The surface this nanobody covers belongs to an Fe2+/Zn2+ uptake regulation protein from Lachnospiraceae. It consists of a short strand bearing charged side chains, together with neighbouring loops and hydrophobic helix residues.

Target sequence: MSQEQVLKLLQDNGKRITQQRKILVDVILNGQWECCKEIYYEAAKRDLSIGMATVYRMMTTLEEIGVIERRCVFCIKENRDCIPK

Starting nanobody: QVQLQESGGGLVMTGGSLRLSCAVSGRTFSINFIAWFRQAPGKEREFVSGMSWNRDRTYSADSVKDRFTISRDKTKNTVYLQMNSLKPEDTAVYYCAADGPYEYIIKFRPESYAYWGQGTQVTVSS

Modelled complex:
């Protein structure tokens, strides 16, 4: 599945395709990241206004629409796996 | 350390069926997601179908979702791919793959998977 296909899937699920979402999808698909913090650091290089909360919401959305599978068997609740304190 | 071994491939006529098996051994507690990929000659590996190891949720590529069903025998650590209504374009080497220790994987991306089987050939003739 390409970046274009992921963006289309987001649109089909009611998400507007903003420049920040294009950046996040590109970063997520073109790297092997261990957590949301790594994604955030990479995305922020392209757009400093992308915050950690934006990354977390994108990952949640991608999980809901079936693009990613998150690991939760070794950790607390899913919503706390990648958010820095 | 997870080991995967595919079986059940072979030659079948268009419209026929096959069931592939993936025997899973080793540190199976570390698996979160398992999937079937396929690779035709000269093409990249593509996602076929996968399932959450712990949540009994399944996912299939649009091209096969009405014809292929992934399932698991919880007592045997074995994953199956039931392939019905086979077409010549389904001809490929089929691989079983399992995720690694990462906090997430991208289901359709082969690079997200740490463990791979050797593959089993499926050939669908006209």
């Amino acid at each position: 599945m390409s970046q274009e296909q992921v963006l289309k899937l987001l649109q089909d699920n009611g998400k507007r395709i903003t420049q920040q979402r294009k950046i996040l999808v590109d970063v997520i698909l073109n790297g092997q990241w261990e957590c949301c913090k790594e994604i955030y650091y990479e995305a922020a290089k392209r757009d400093l206004s992308i915050g950690m909360a934006t990354v977390y919401r994108m990952m949640t959305t991608l999980e809901e629409i079936g693009v990613i599978e998150r690991r939760c068997v070794f950790c607390i609740k899913e919503n706390r796996d990648c958010i820095p304190k | 350390q997870v080991q995967l071994q595919e079986s059940g491939g072979g030659l079948v006529m268009t419209g026929g069926s096959l069931r592939l098996s993936c025997a899973v051994s080793g540190r199976t507690f570390s698996i979160n997601f398992i999937a079937w990929f396929r690779q035709a000659p000269g093409k990249e590996r593509e996602f076929v179908s996968g399932m959450s190891w712990n949540r009994d949720r399944t996912y299939s590529a649009d091209s096969v979702k009405d014809r292929f069903t992934i399932s698991r025998d919880k007592t045997k650590n074995t994953v199956y791919l039931q392939m019905n209504s086979l077409k010549p374009e389904d001809t490929a080497v089929y691989y079983c793959a399992a995720d690694g220790p990462y906090e997430y994987i991208i289901k359709f991306r082969p690079e997200s998977y740490a463990y791979w089987g050797q593959g089993t050939q499926v050939t669908v003739s006209s």

Nothing here has been measured: both the structures and the outcomes are computed predictions. Residues are numbered sequentially along each chain, without an antibody scheme.

At the start, the binder's CDR3 runs along target residues V67 to R71, pairing backbone with backbone, and reaches across to W33, M59 and L29. CDR1 meets target E69 and R71, while CDR2 meets E63 and E69. Each round alters the current lead, the best binder so far, and is judged against it.

Round 1 makes the replacements N32S/E103R. In CDR1, N32 hydrogen-bonds to the backbone of target R70 and touches R71; in CDR3, E103 lies against target E34 and C35 and pairs with the R71 backbone. The modelled interface improves greatly, and this becomes the current lead. S32 now bonds to the backbone of target C72, while R103 keeps the R71 pairing and adds hydrogen bonds to the W33 and E34 backbone. These may outweigh the arginine's nearness to the like charge of target R70, though neither replacement can be credited alone.

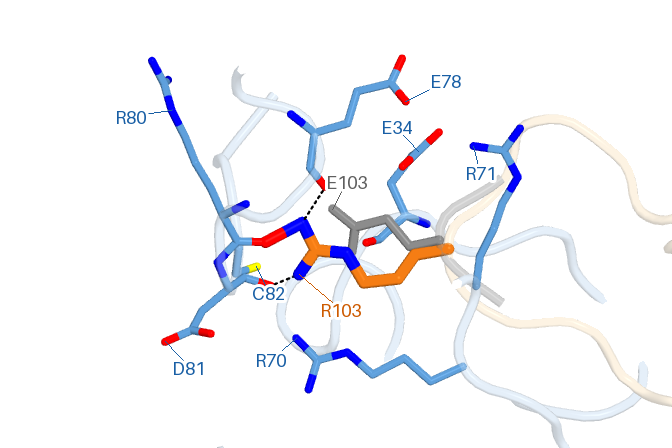
E103R beside target E34, R70, R71 and E78, with the old side chain gray, the new one orange and target residues blue. Only one of the repeated predictions is pictured each time, with dashes for its possible hydrogen bonds; the discussion ignores those that don't recur across predictions.

Round 2 tries I106L, at a CDR3 isoleucine resting on target I28, L29 and I68. The variant is expected to be a weaker binder. Leucine no longer reaches I28, and the binder's F108 loses target V6 and L29. Moving one branch of a side chain apparently disturbs the fit across this hydrophobic patch.

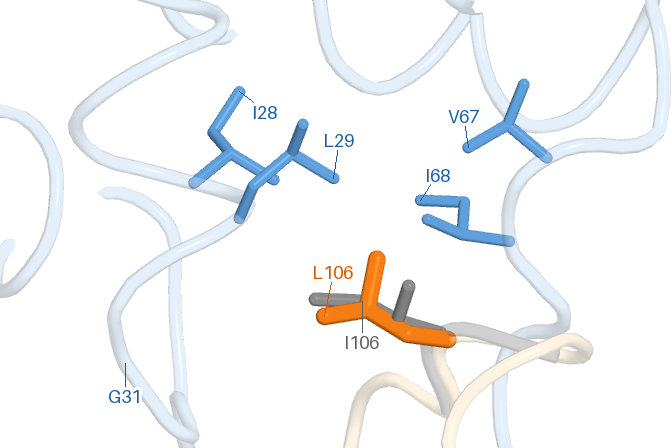
I106L with target I28, L29, V67 and I68.

Round 3 combines I105V/K107I in CDR3. I105 touches target E69 and R71, while K107 forms a salt bridge with E69 and hydrogen bonds to the G66 and I68 backbone. The predicted effect is strongly negative. Both positions keep their backbone pairing, but the shorter valine loses its side-chain contacts and isoleucine cannot make lysine's polar bonds. Either loss could contribute.

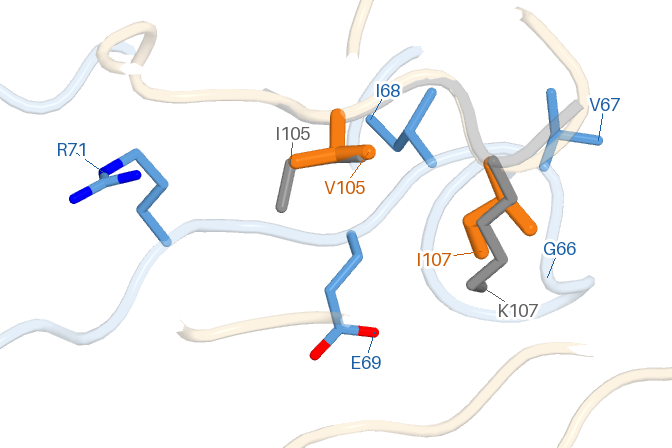
I105V/K107I along target G66 to E69 and R71.

In round 4, I105V/I106L alters neighbours that touch the target's E69 and R71 and its I28, L29 and I68, respectively. The modelled interface deteriorates sharply. No reliable arrangement of the complex emerges, so new contacts cannot be described. The drop exceeds that with I106L alone, suggesting that valine at 105 adds a cost.

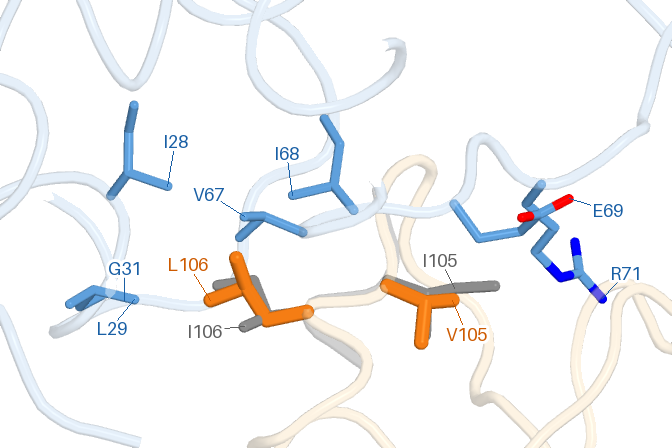
I105V/I106L near target I28, L29, I68, E69 and R71.

Round 5 introduces G100D/R109Y in CDR3. The G100 backbone bonds to target R71, and R109 bonds to the backbone of target L29 and G31. The pair is predicted to diminish binding severely, and the binder cannot be placed with confidence. Aspartate may restrict a turn that needs glycine, or tyrosine may fail to reproduce arginine's bonds.

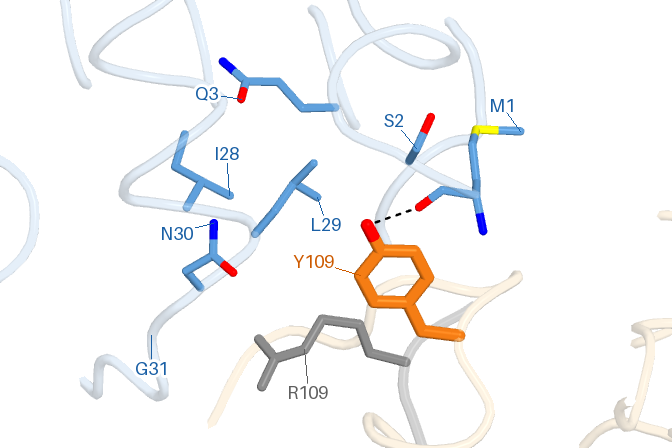
R109Y near target M1, L29, N30 and G31.

Round 6 tests S30D/Y102G. S30 in CDR1 only grazes target R71, whereas Y102 in CDR3 lies over target Q32, W33 and E34. This is predicted to be highly deleterious. D30 remains marginal to the interface, and G102 gains a backbone bond to R71 but leaves the tyrosine's patch uncovered. That lost coverage is a plausible cause, although it is not isolated.

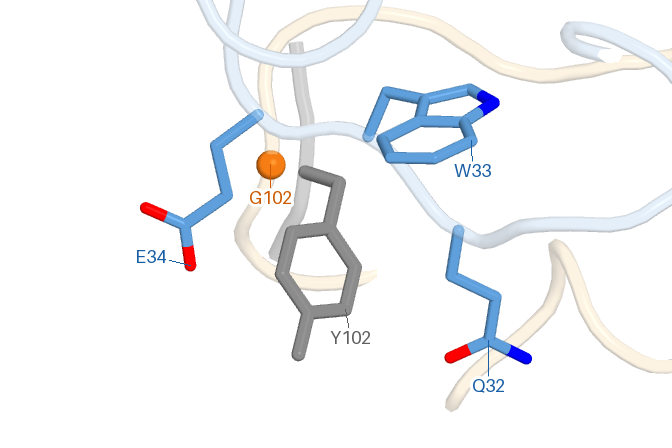
Y102G beside target Q32, W33 and E34.

Round 7 brings R57N/F108M. R57 in CDR2 has no persistent partner, while F108 in CDR3 sits among target M1, V6 and L29. A much weaker binder is expected. N57 also finds no partner, and M108 retains only M1. A broad ring probably fills this nonpolar site better than a slim chain, though the removal of arginine may also matter.

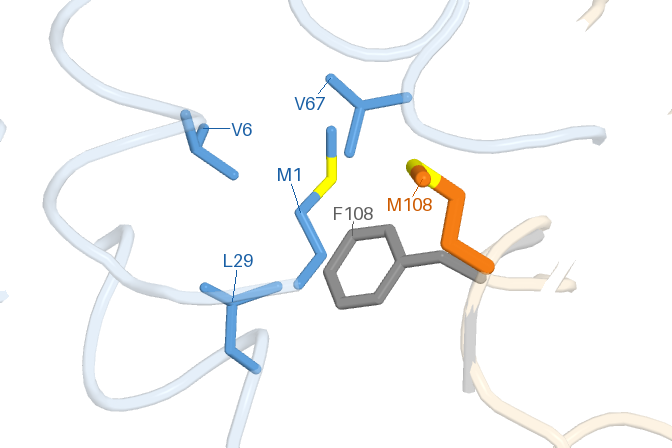
F108M among target M1, V6, L29 and V67.

Round 8 pairs S32R/I105L. S32 touches target R71 and bonds to the C72 backbone; I105 contacts E69 and R71. The predicted effect on binding is large and negative. R32 loses the hydrogen bond and brings a positive charge against R71, while L105 keeps E69 but loses R71. Both changes may unsettle the fit around that arginine.

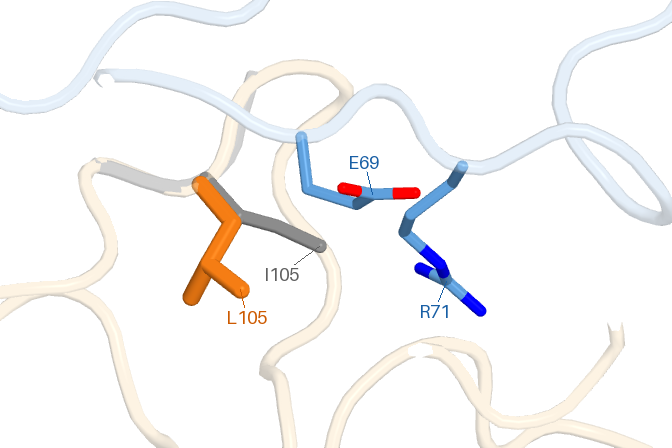
I105L with target E69 and R71.

Round 9 changes the same serine alone, with S32Q, again beside target R71 and C72. The modelled interface deteriorates. Yet glutamine preserves the hydrogen bond and adds contact with C72, so the contacts do not explain the result. A longer side chain may simply be harder to accommodate.

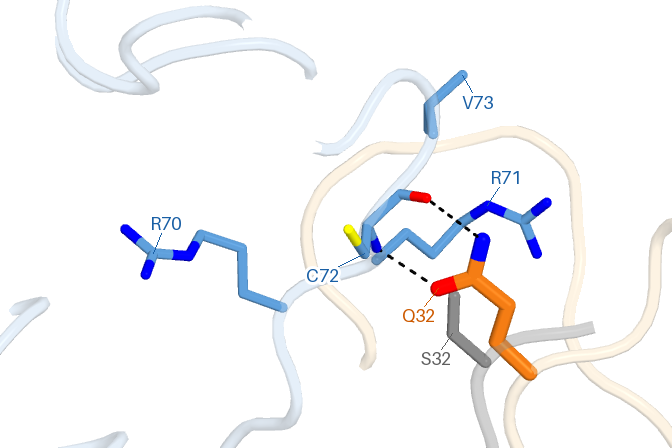
S32Q near target R70, R71, C72 and V73.

Round 10 applies K107I/R109K. K107 makes its salt bridge to target E69 and its bonds to the G66 and I68 backbone, while R109 engages the L29 and G31 backbone. Together they are predicted to boost binding, and the variant becomes the current lead. I107 lies against target V67, I68 and E69 with its backbone pairing intact, and K109 keeps the bond to L29. In CDR2, R55 gains a salt bridge to target E63, and R57 bonds to the E63 and E64 backbone.

Isoleucine suits extended backbones, which may help offset the lost salt bridge. Since K107I also featured in round 3, suspicion for that decline now falls more on I105V.

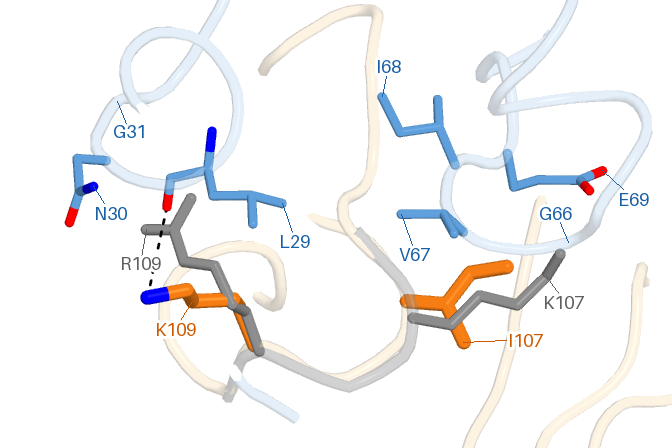
K107I/R109K with target L29 to G31 and G66 to E69.

Round 11 examines Y102F/Y104K. Y102 touches target Q32 and W33, while Y104 nestles among W33, E34, C35, M59, I68 and R70. The change is predicted to be severely deleterious. The model yields no dependable complex. Putting a charge in the largely hydrophobic site of Y104, next to R70, seems more disruptive than removing a hydroxyl at 102, but the two are not tested separately.

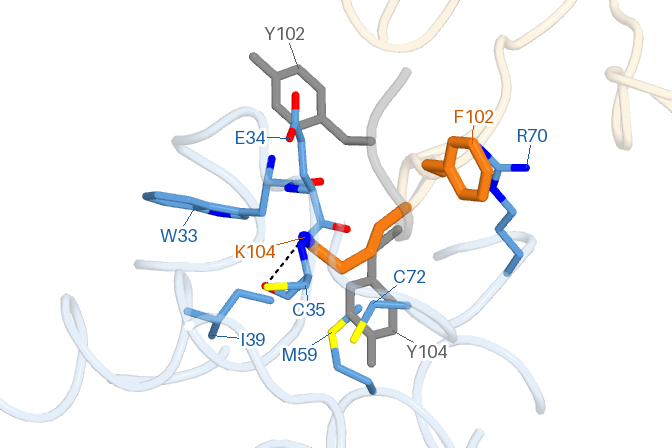
Y102F/Y104K with target W33, E34, C35, M59 and R70.

Round 12 makes N54F, at a CDR2 position with no lasting target contact. The predicted effect is negative. Phenylalanine finds no partner either, although the adjacent R55 gains a bond to the backbone of target R70. The contacts offer no explanation; an exposed ring may suit this loop less well than asparagine.

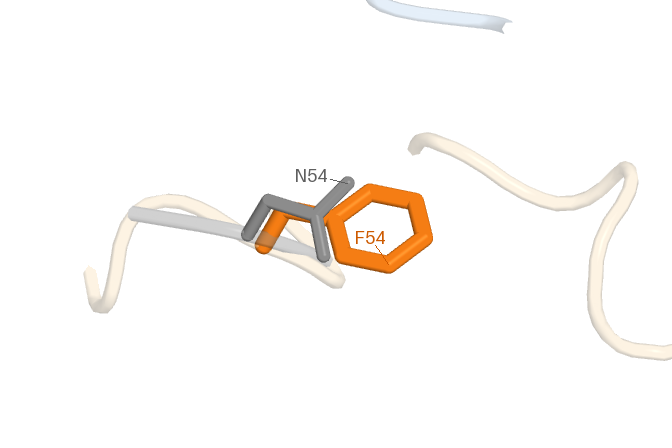
N54F, with no target residue close enough to be drawn.

Round 13 tries P101L/I105M. P101 in CDR3 only skims target E34 and R71, and I105 rests on E69 and R71. The combination is predicted to be neutral, so the current lead stays. L101 is just as peripheral, and M105 preserves isoleucine's contacts amid small gains and losses elsewhere. Unlike valine and leucine, methionine still spans both target residues, which may explain why it is tolerated.

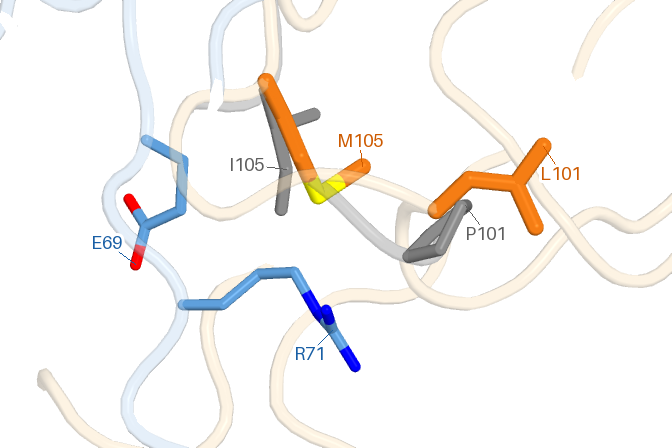
P101L/I105M near target E69 and R71.

Round 14 tests S32H, where the serine sits against target R71. The replacement is predicted to diminish binding. Histidine touches both R71 and C72, so, as with glutamine, added contact brings no reward. The variants at this position are consistent with a preference for a small side chain.

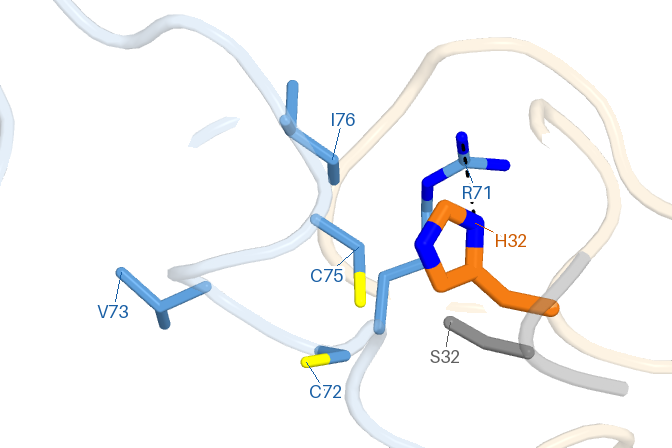
S32H beside target R71, C72, V73 and C75.

Round 15 joins R55W/Y102G. R55 forms salt bridges with target E63 and E69, and Y102 covers Q32 and W33. The modelled interface deteriorates markedly. Both new residues make only glancing contact, R57 loses its bonds to the target backbone, and Y104 loses its pairing with target W33. Removing charge complementarity and side-chain coverage together probably loosens both loops.

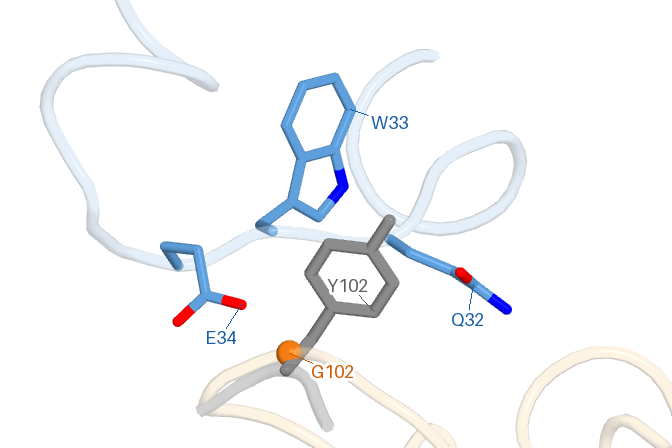
Y102G with target Q32, W33 and E34.

Round 16 introduces F29Y/D99T. F29 in CDR1 has no stable contact with the target, while D99 in CDR3 forms a salt bridge with target R71. The variant is expected to be a far weaker binder. Its position on the target becomes uncertain. Losing the acidic partner of R71 is the likelier cause, though an effect of F29Y on loop shape cannot be excluded.

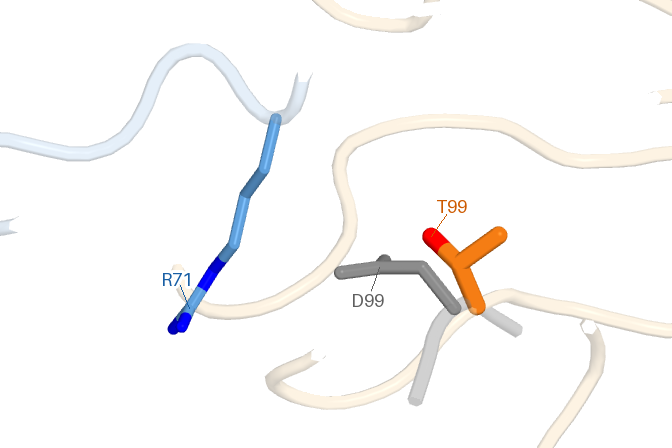
D99T beside target R71.

Round 17 makes Y102K, replacing the tyrosine that lies on target Q32 and W33. This is predicted to be beneficial and is carried forward. Lysine touches the same residues, so the contacts alone do not account for the gain. Its long hydrocarbon stem may supply the coverage that glycine lacks, while its charge may suit the nearby target E34.

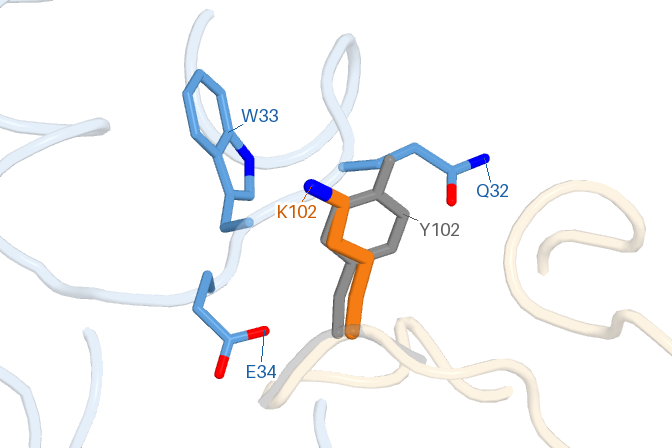
Y102K beside target Q32, W33 and E34.

The best design overall carries N32S/Y102K/E103R/K107I/R109K. Its interface is modelled with confidence, and it is expected to be a much stronger binder than the starting nanobody.

Final nanobody: QVQLQESGGGLVMTGGSLRLSCAVSGRTFSISFIAWFRQAPGKEREFVSGMSWNRDRTYSADSVKDRFTISRDKTKNTVYLQMNSLKPEDTAVYYCAADGPKRYIIIFKPESYAYWGQGTQVTVSS

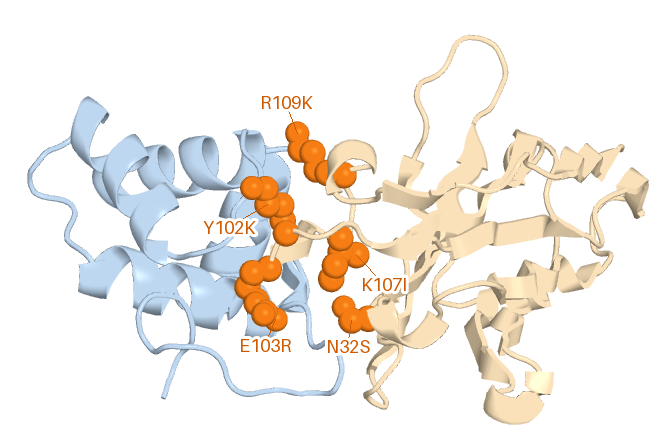
The whole final complex, with the target pale blue, the binder pale orange and side chains that differ from the start as orange spheres.

The predictions favor a binder whose CDR3 pairs, through positions 103, 105 and 107, with the backbone of target R71, E69 and V67. Along this stretch they favor isoleucine or methionine at 105 and, alongside lysine at 109, isoleucine at 107. Nonpolar contact comes from Y104 against target W33 and M59, I106 against L29, and F108 against M1, V6 and L29.

Around this core, the favored binder offers target R71 an acidic D99, the backbone of G100 and a small serine at 32. The target's acidic regions are met by basic residues: R55 at E69, R57 at the E63 and E64 backbone, and R103, which in the final model forms a salt bridge with E78. Position 102 needs no ring, and lysine is preferred over tyrosine.

The clearest things to avoid are glutamine or histidine at 32, leucine at 106 and phenylalanine at 54. Evidence from paired replacements also argues, less directly, against glycine at 102, valine or leucine at 105, lysine at 104, and giving up R55, D99, G100 or the ring at 108.